The binder, a nanobody, covered a patch of loops and neighbouring strand residues on a polymerase beta nucleotidyltransferase domain-containing protein from uncultured Candidatus Thioglobus sp. This surface mixed acidic and basic side chains with asparagines, a valine and a phenylalanine.

Target sequence: MRISPEMRQYFKSACQNVEDKAFLFGSRANDSKRGGDIDVFILSNKHYDSDTVRTIRAKFMQKFGWQKLDLINWTFDEKNTFKDLVMDEAIEL

Starting nanobody: EVQLVESGGGLVQAGESLRLSCAASGSTSSISVWGWYRQPPGKQREGVAAIFSGGSTNYAESVKGRFAISKANAKNTVYLQMNSLRPEDTAVYYCKVGQNGKEYWGQGTQVTVSS

A model of the two together, with the target as the first chain:
Amino acid sequence: MRISPEMRQYFKSACQNVEDKAFLFGSRANDSKRGGDIDVFILSNKHYDSDTVRTIRAKFMQKFGWQKLDLINWTFDEKNTFKDLVMDEAIEL
Amino acid sequence: EVQLVESGGGLVQAGESLRLSCAASGSTSSISVWGWYRQPPGKQREGVAAIFSGGSTNYAESVKGRFAISKANAKNTVYLQMNSLRPEDTAVYYCKVGQNGKEYWGQGTQVTVSS
């Protein structure tokens, strides 16, 4: 791990629904990274609209400064090759 | 497709407890997560609690320590134990499940907490 407790809590609180889960990925596949290389996905029953995802990204940058952030929303049930690859190494926040 | 029926709502005084039930029928084999939501008078629907098929749970901050979600696997039924109820817990309570990118909701059950 990974990211600060404050960032961890930010992504947990950014989930739009009580059942949604946030995960960290990418940093596990590389050596520890510094700066803005943060990879997060959120699982939900339905896809968030684009305005919601944009707002989560914008508020993150406002609170923590400009950083590389990969923020992806997937549904629990969707089939996606990239999702399948990262799920084994993802860490639930 | 899943059908959900909530029950157990009613009128109680502040400080009392209620237990809600949500019974599922239909194509229930692929449900991985169950949620409870509520809609207070004049407000938008908000999330309350969730339980996953593996048993892990999530709660809204406003209900942590007072509400407990549980599941009876053999009955396809999820419960919400609501303790130390407050007037602000007054709402219609809904059960929700997600399946294949869709959501299914119950009809709701009214909970009213008087001061």

All structures and outcomes here were computed, so experiments might show different effects. Numbering ran sequentially along each chain, not by an antibody scheme. Each trial was made on, and compared with, the best design so far, called the reference.

## Trial 1: N58E and V97P

The binder's Asn58, in CDR2, hydrogen-bonded to the backbone of target Val18, while Val97 in CDR3 had no steady contact. I'd call the pair a predicted loser for binding, and it was dropped. The variant had no reliable pose. Losing the hydrogen bond or constraining CDR3 with proline could each have been responsible.

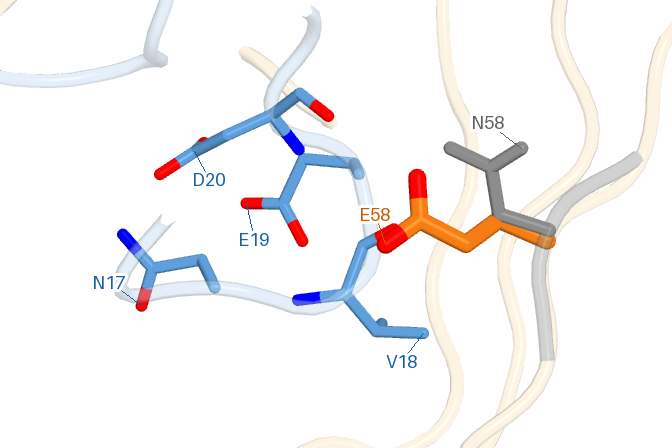
N58E laid onto the reference pose near Val18 and Glu19, with the old side chain gray, the new one orange and target residues blue. Throughout, dashed lines are the polar contacts of just the one model drawn; only those that persist from model to model count as bonds in the text.

## Trial 2: E103Q

Glu103 in CDR3 lay against the target's Asn45 and Lys46, close to the like charge of Glu19. With E103Q, the nanobody was predicted to be a looser partner. No dependable pose emerged. Glutamine kept the size but removed the charge, suggesting that the acid was useful despite its acidic neighbour.

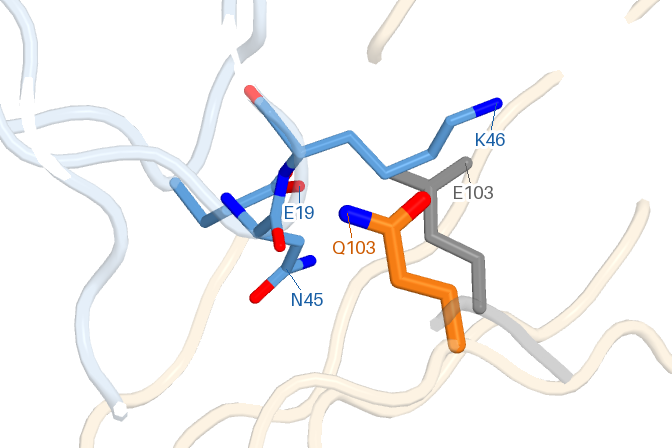
E103Q laid onto the reference pose near Glu19, Asn45 and Lys46.

## Trial 3: S32V

Ser32 in CDR1 made no consistent contact with the target. With S32V, predicted binding was better, and the variant became the reference. Valine packed against target Phe76, probably giving the aromatic ring a nonpolar partner that serine had not supplied.

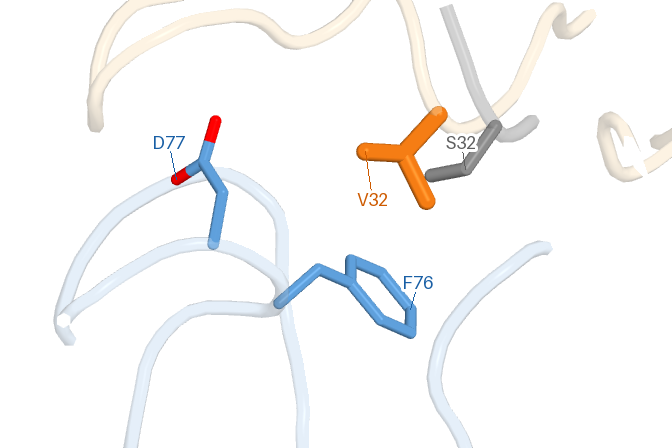
S32V with target Phe76 and Asp77.

## Trial 4: E103Y

In the new reference, Glu103 still lay against target Asn45 and Lys46, near Glu19, and also hydrogen-bonded to Asn45. I'd count E103Y a predicted loss. Tyrosine hydrogen-bonded to Glu19 and packed on Asn45 but left Lys46. The binder's Lys102 backbone gained a hydrogen bond to Asn45, while its Asn100 backbone lost one to Asp77. Again, the new side chain apparently could not replace the acid.

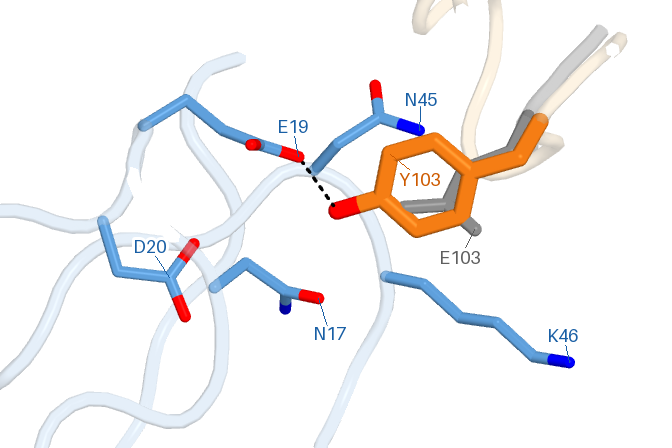
E103Y with target Glu19, Asn45 and Lys46.

## Trial 5: F52D

Phe52 in CDR2 rested on the target's Glu19, Lys21 and Phe76. F52D made the nanobody a tighter partner in the prediction and was carried forward. Aspartate kept only Lys21, packing against it and forming a salt bridge. The binder's Tyr37 gained packing on Glu19, and Glu103 lost its hydrogen bond to Asn45. Pairing with the lysine seemed worth more than the ring's broader contact.

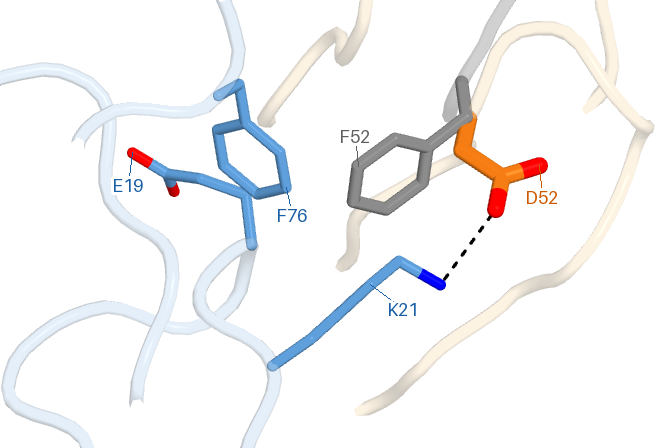
F52D with target Glu19, Lys21 and Phe76.

## Trial 6: D52K

Asp52 now formed the salt bridge to target Lys21. After D52K, binding was expected to be far poorer. Lysine still touched Lys21, but the bridge was gone, as was the packing of binder Tyr37 on Glu19. Replacing attraction with two adjacent positive charges was the likely cause.

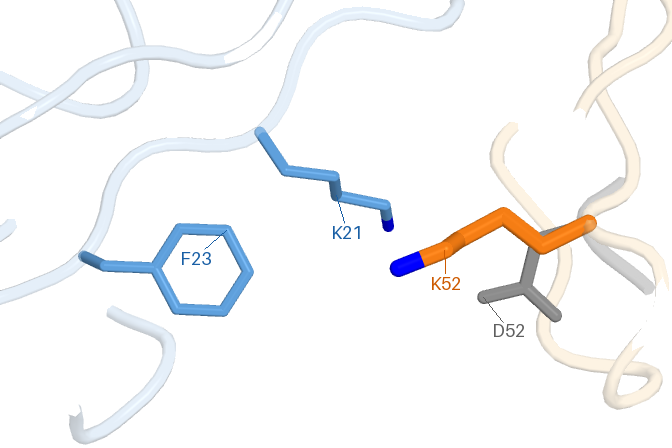
D52K with target Lys21 and Phe23.

## Trial 7: G98S

Gly98 in CDR3 only grazed target Asn45. I'd call G98S a heavy loser for predicted binding. Serine packed on Asn45, and the binder's Lys102 backbone hydrogen-bonded to it, but Glu103 no longer packed there and Tyr37 lost its packing on Glu19. The loop may have needed glycine's small size or backbone freedom.

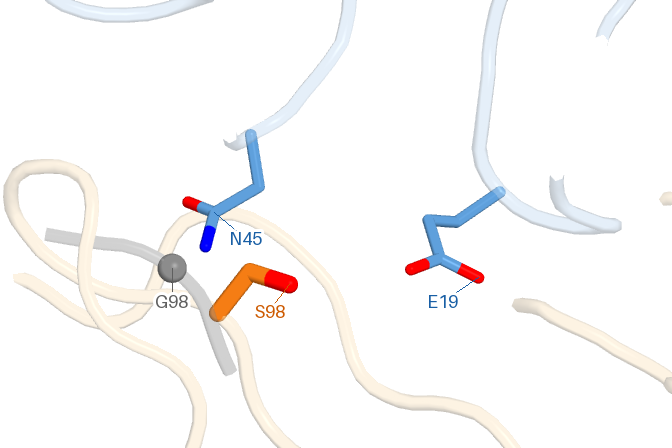
G98S with target Glu19 and Asn45.

## Trial 8: K96L and G101L

In CDR3, Lys96 formed a salt bridge with target Glu19, and Gly101 lightly brushed Asn45, Lys46 and Asp77. With both leucines, the nanobody was modelled as a much looser partner. Its placement became uncertain. Loss of the bridge was a plausible cause, but crowding at position 101 could not be excluded.

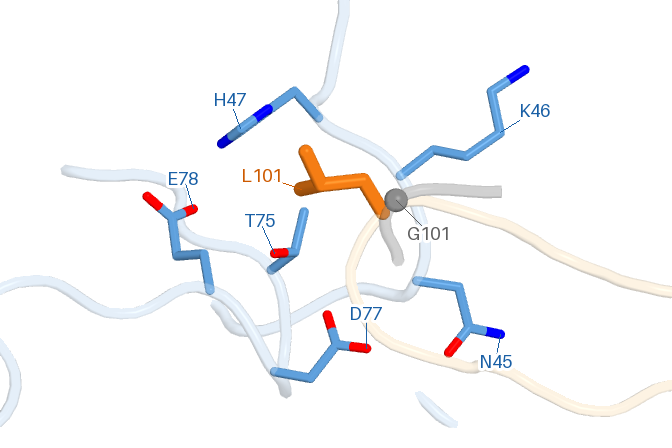
G101L laid onto the reference pose near Asn45, Lys46 and Asp77.

## Trial 9: S29G and E103D

Ser29 in CDR1 had no steady contact, while Glu103 packed on target Asn45 and Lys46, near Glu19. With both changes, computed binding was better, and both entered the reference. Gly29 made no lasting contact either. Asp103 traded the packing for a hydrogen bond to Asn45 and remained near Glu19. The shorter acid may have fitted better, though neither change was tested alone.

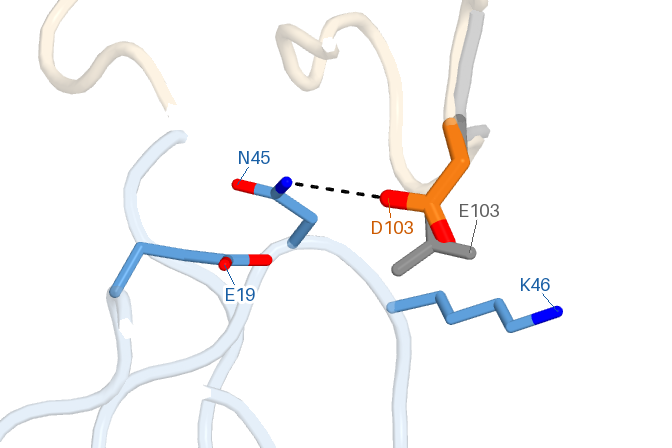
E103D with target Glu19, Asn45 and Lys46.

## Trial 10: S56E

Ser56 in CDR2 just reached target Lys21. I'd mark S56E as a predicted loser. Glutamate formed a salt bridge with Lys21 but also approached the target's Glu92. That repulsion may have outweighed the gain, especially as binder Asp52 already paired with the lysine.

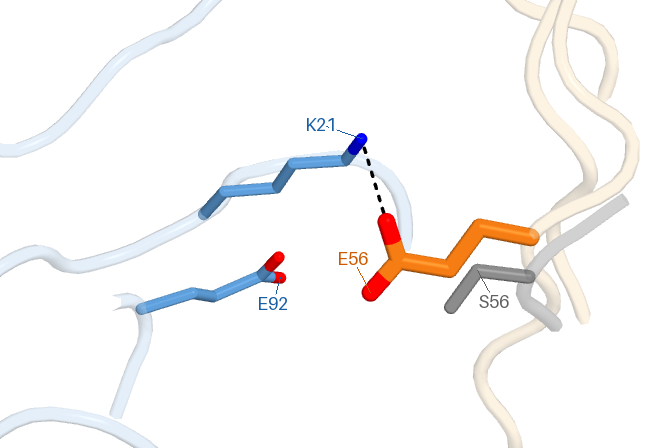
S56E with target Lys21 and Glu92.

## Trial 11: Y59A and D103Q

Tyr59 in CDR2 made marginal contact with target Val18, and Asp103 hydrogen-bonded to Asn45 near Glu19. Together, the changes were predicted to give a far looser partner. Ala59 had no steady contact, and Gln103 packed on Lys46 without the Asn45 bond. Target Asp77 gained packing from binder Val32 and a hydrogen bond from the Gly101 backbone. The result fitted a preference for an acid at 103, but removing the tyrosine may also have mattered.

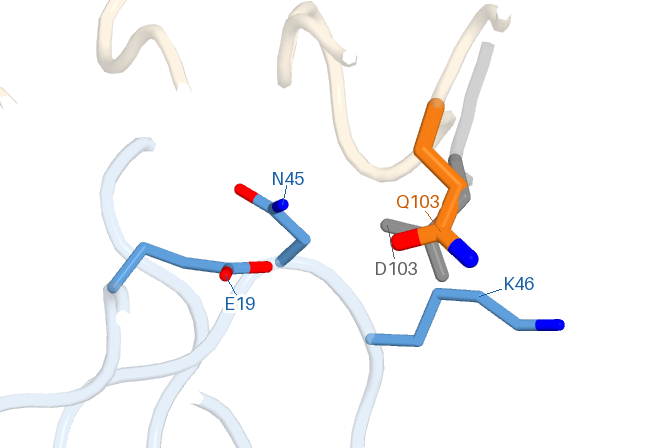
D103Q with target Glu19, Asn45 and Lys46.

## Trial 12: S56R

The reference still had Ser56 at the fringe of target Lys21. With S56R, predicted binding was much poorer. Arginine mirrored glutamate, bridging to target Glu92 while approaching the like charge of Lys21. Either charge thus met a repelling neighbour, which probably favored the small, neutral serine.

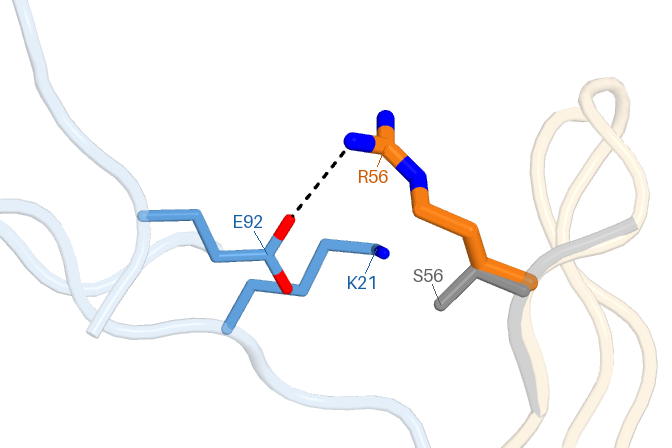
S56R with target Lys21 and Glu92.

## Trial 13: V32H

Val32 leaned on target Phe76. I'd call V32H about neutral for predicted binding, so valine stayed. Histidine packed on both Phe76 and Asp77. Covering the phenylalanine seemed to be what counted, with no evident return from the extra contact.

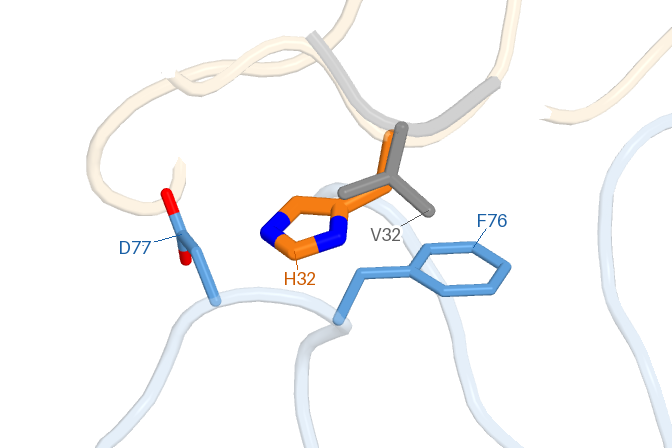
V32H with target Phe76 and Asp77.

## Trial 14: K96Y

Lys96 supplied the salt bridge to target Glu19. K96Y alone was expected to make the nanobody a far looser partner. As in the trial with leucine here, no trustworthy pose was found. Both replacements removed the positive charge, suggesting that this ion pair anchored the interface.

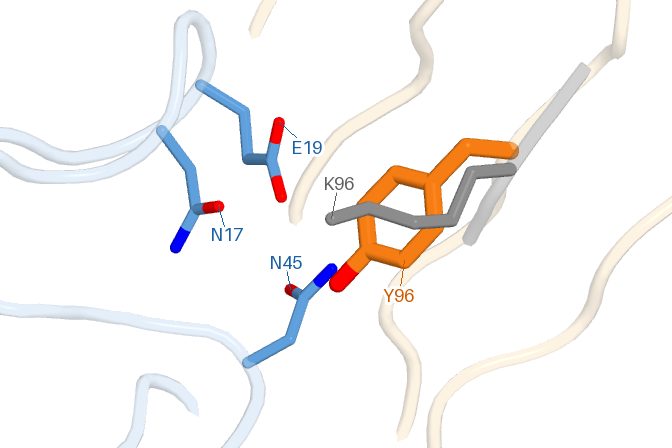
K96Y laid onto the reference pose near Asn17, Glu19 and Asn45.

## Trial 15: A50L

Ala50 in CDR2 sat against the target's Val18 and Glu19. After A50L, binding was predicted to be far poorer. The variant could not be placed with confidence. Leucine was probably too bulky for a spot where a methyl group already reached the target.

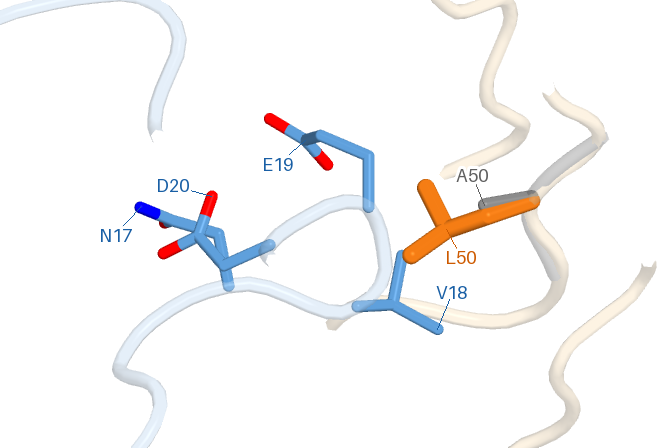
A50L laid onto the reference pose near Val18 and Glu19.

## Trial 16: D52F and N100G

Asp52 paired with target Lys21, and the backbone of Asn100 in CDR3 hydrogen-bonded to Asp77. I'd count the two changes a large predicted loss. Phe52 again packed on Glu19, Lys21 and Phe76, while Gly100 only skimmed Asn45 and Asp77. Binder Val33 lost contact with Phe76, although Tyr37 gained a hydrogen bond to the Val18 backbone, Lys96 one to Asn17, and the Lys102 backbone one to Asn45. Losing the salt bridge probably hurt, given Trial 5, but the share due to N100G was unresolved.

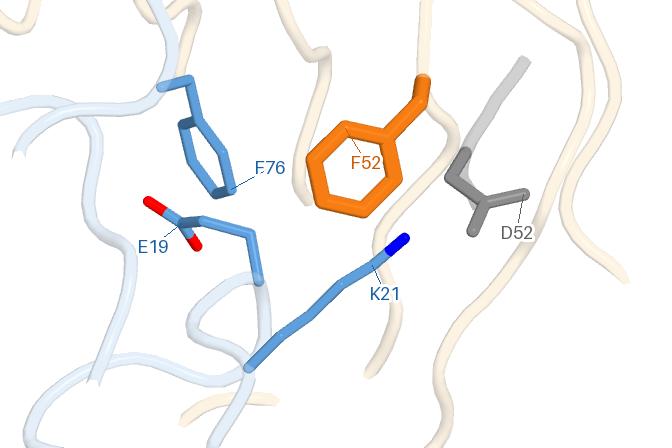
D52F with target Glu19, Lys21 and Phe76.

## What the predictions favored

The best design came from Trial 9 and carried S29G, S32V, F52D and E103D. Its modelled interface was confident, and its predicted binding was far better than that of the start.

Final nanobody: EVQLVESGGGLVQAGESLRLSCAASGSTGSIVVWGWYRQPPGKQREGVAAIDSGGSTNYAESVKGRFAISKANAKNTVYLQMNSLRPEDTAVYYCKVGQNGKDYWGQGTQVTVSS

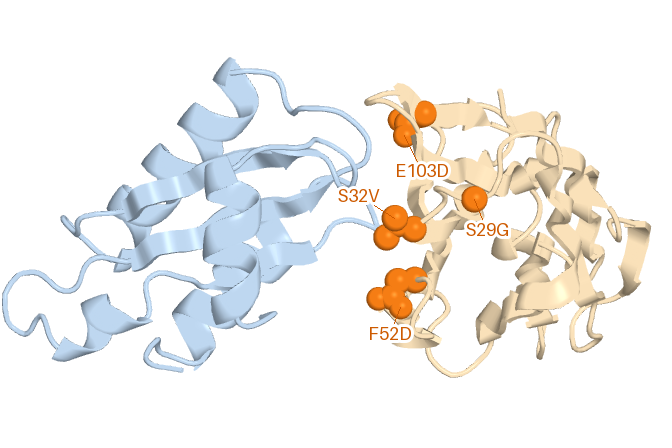
The final complex, with the target pale blue, the binder pale orange and side chains that differ from the start as orange spheres.

The predictions favored opposite charges at two sites: binder Lys96 against target Glu19, and binder Asp52 against Lys21. Around the target's Val18 and Glu19, the best design kept a small Ala50, packing from Val33, and hydrogen bonds from Asn58 and framework Tyr37, although only Ala50 was probed alone. Target Phe76 was best served by a packing side chain at binder position 32, valine or histidine, alongside Val33. In CDR3, the predictions favored an acid at 103 beside target Asn45, despite nearby Glu19, and the best design retained the Asn100 backbone bond to Asp77.

They disfavored added bulk at binder positions 50 and 98, lysine at 52, either charge at 56, and loss of the charge at 96 or 103. An extra contact, even a salt bridge, did not ensure better predicted binding when it brought a like charge close or displaced existing contacts.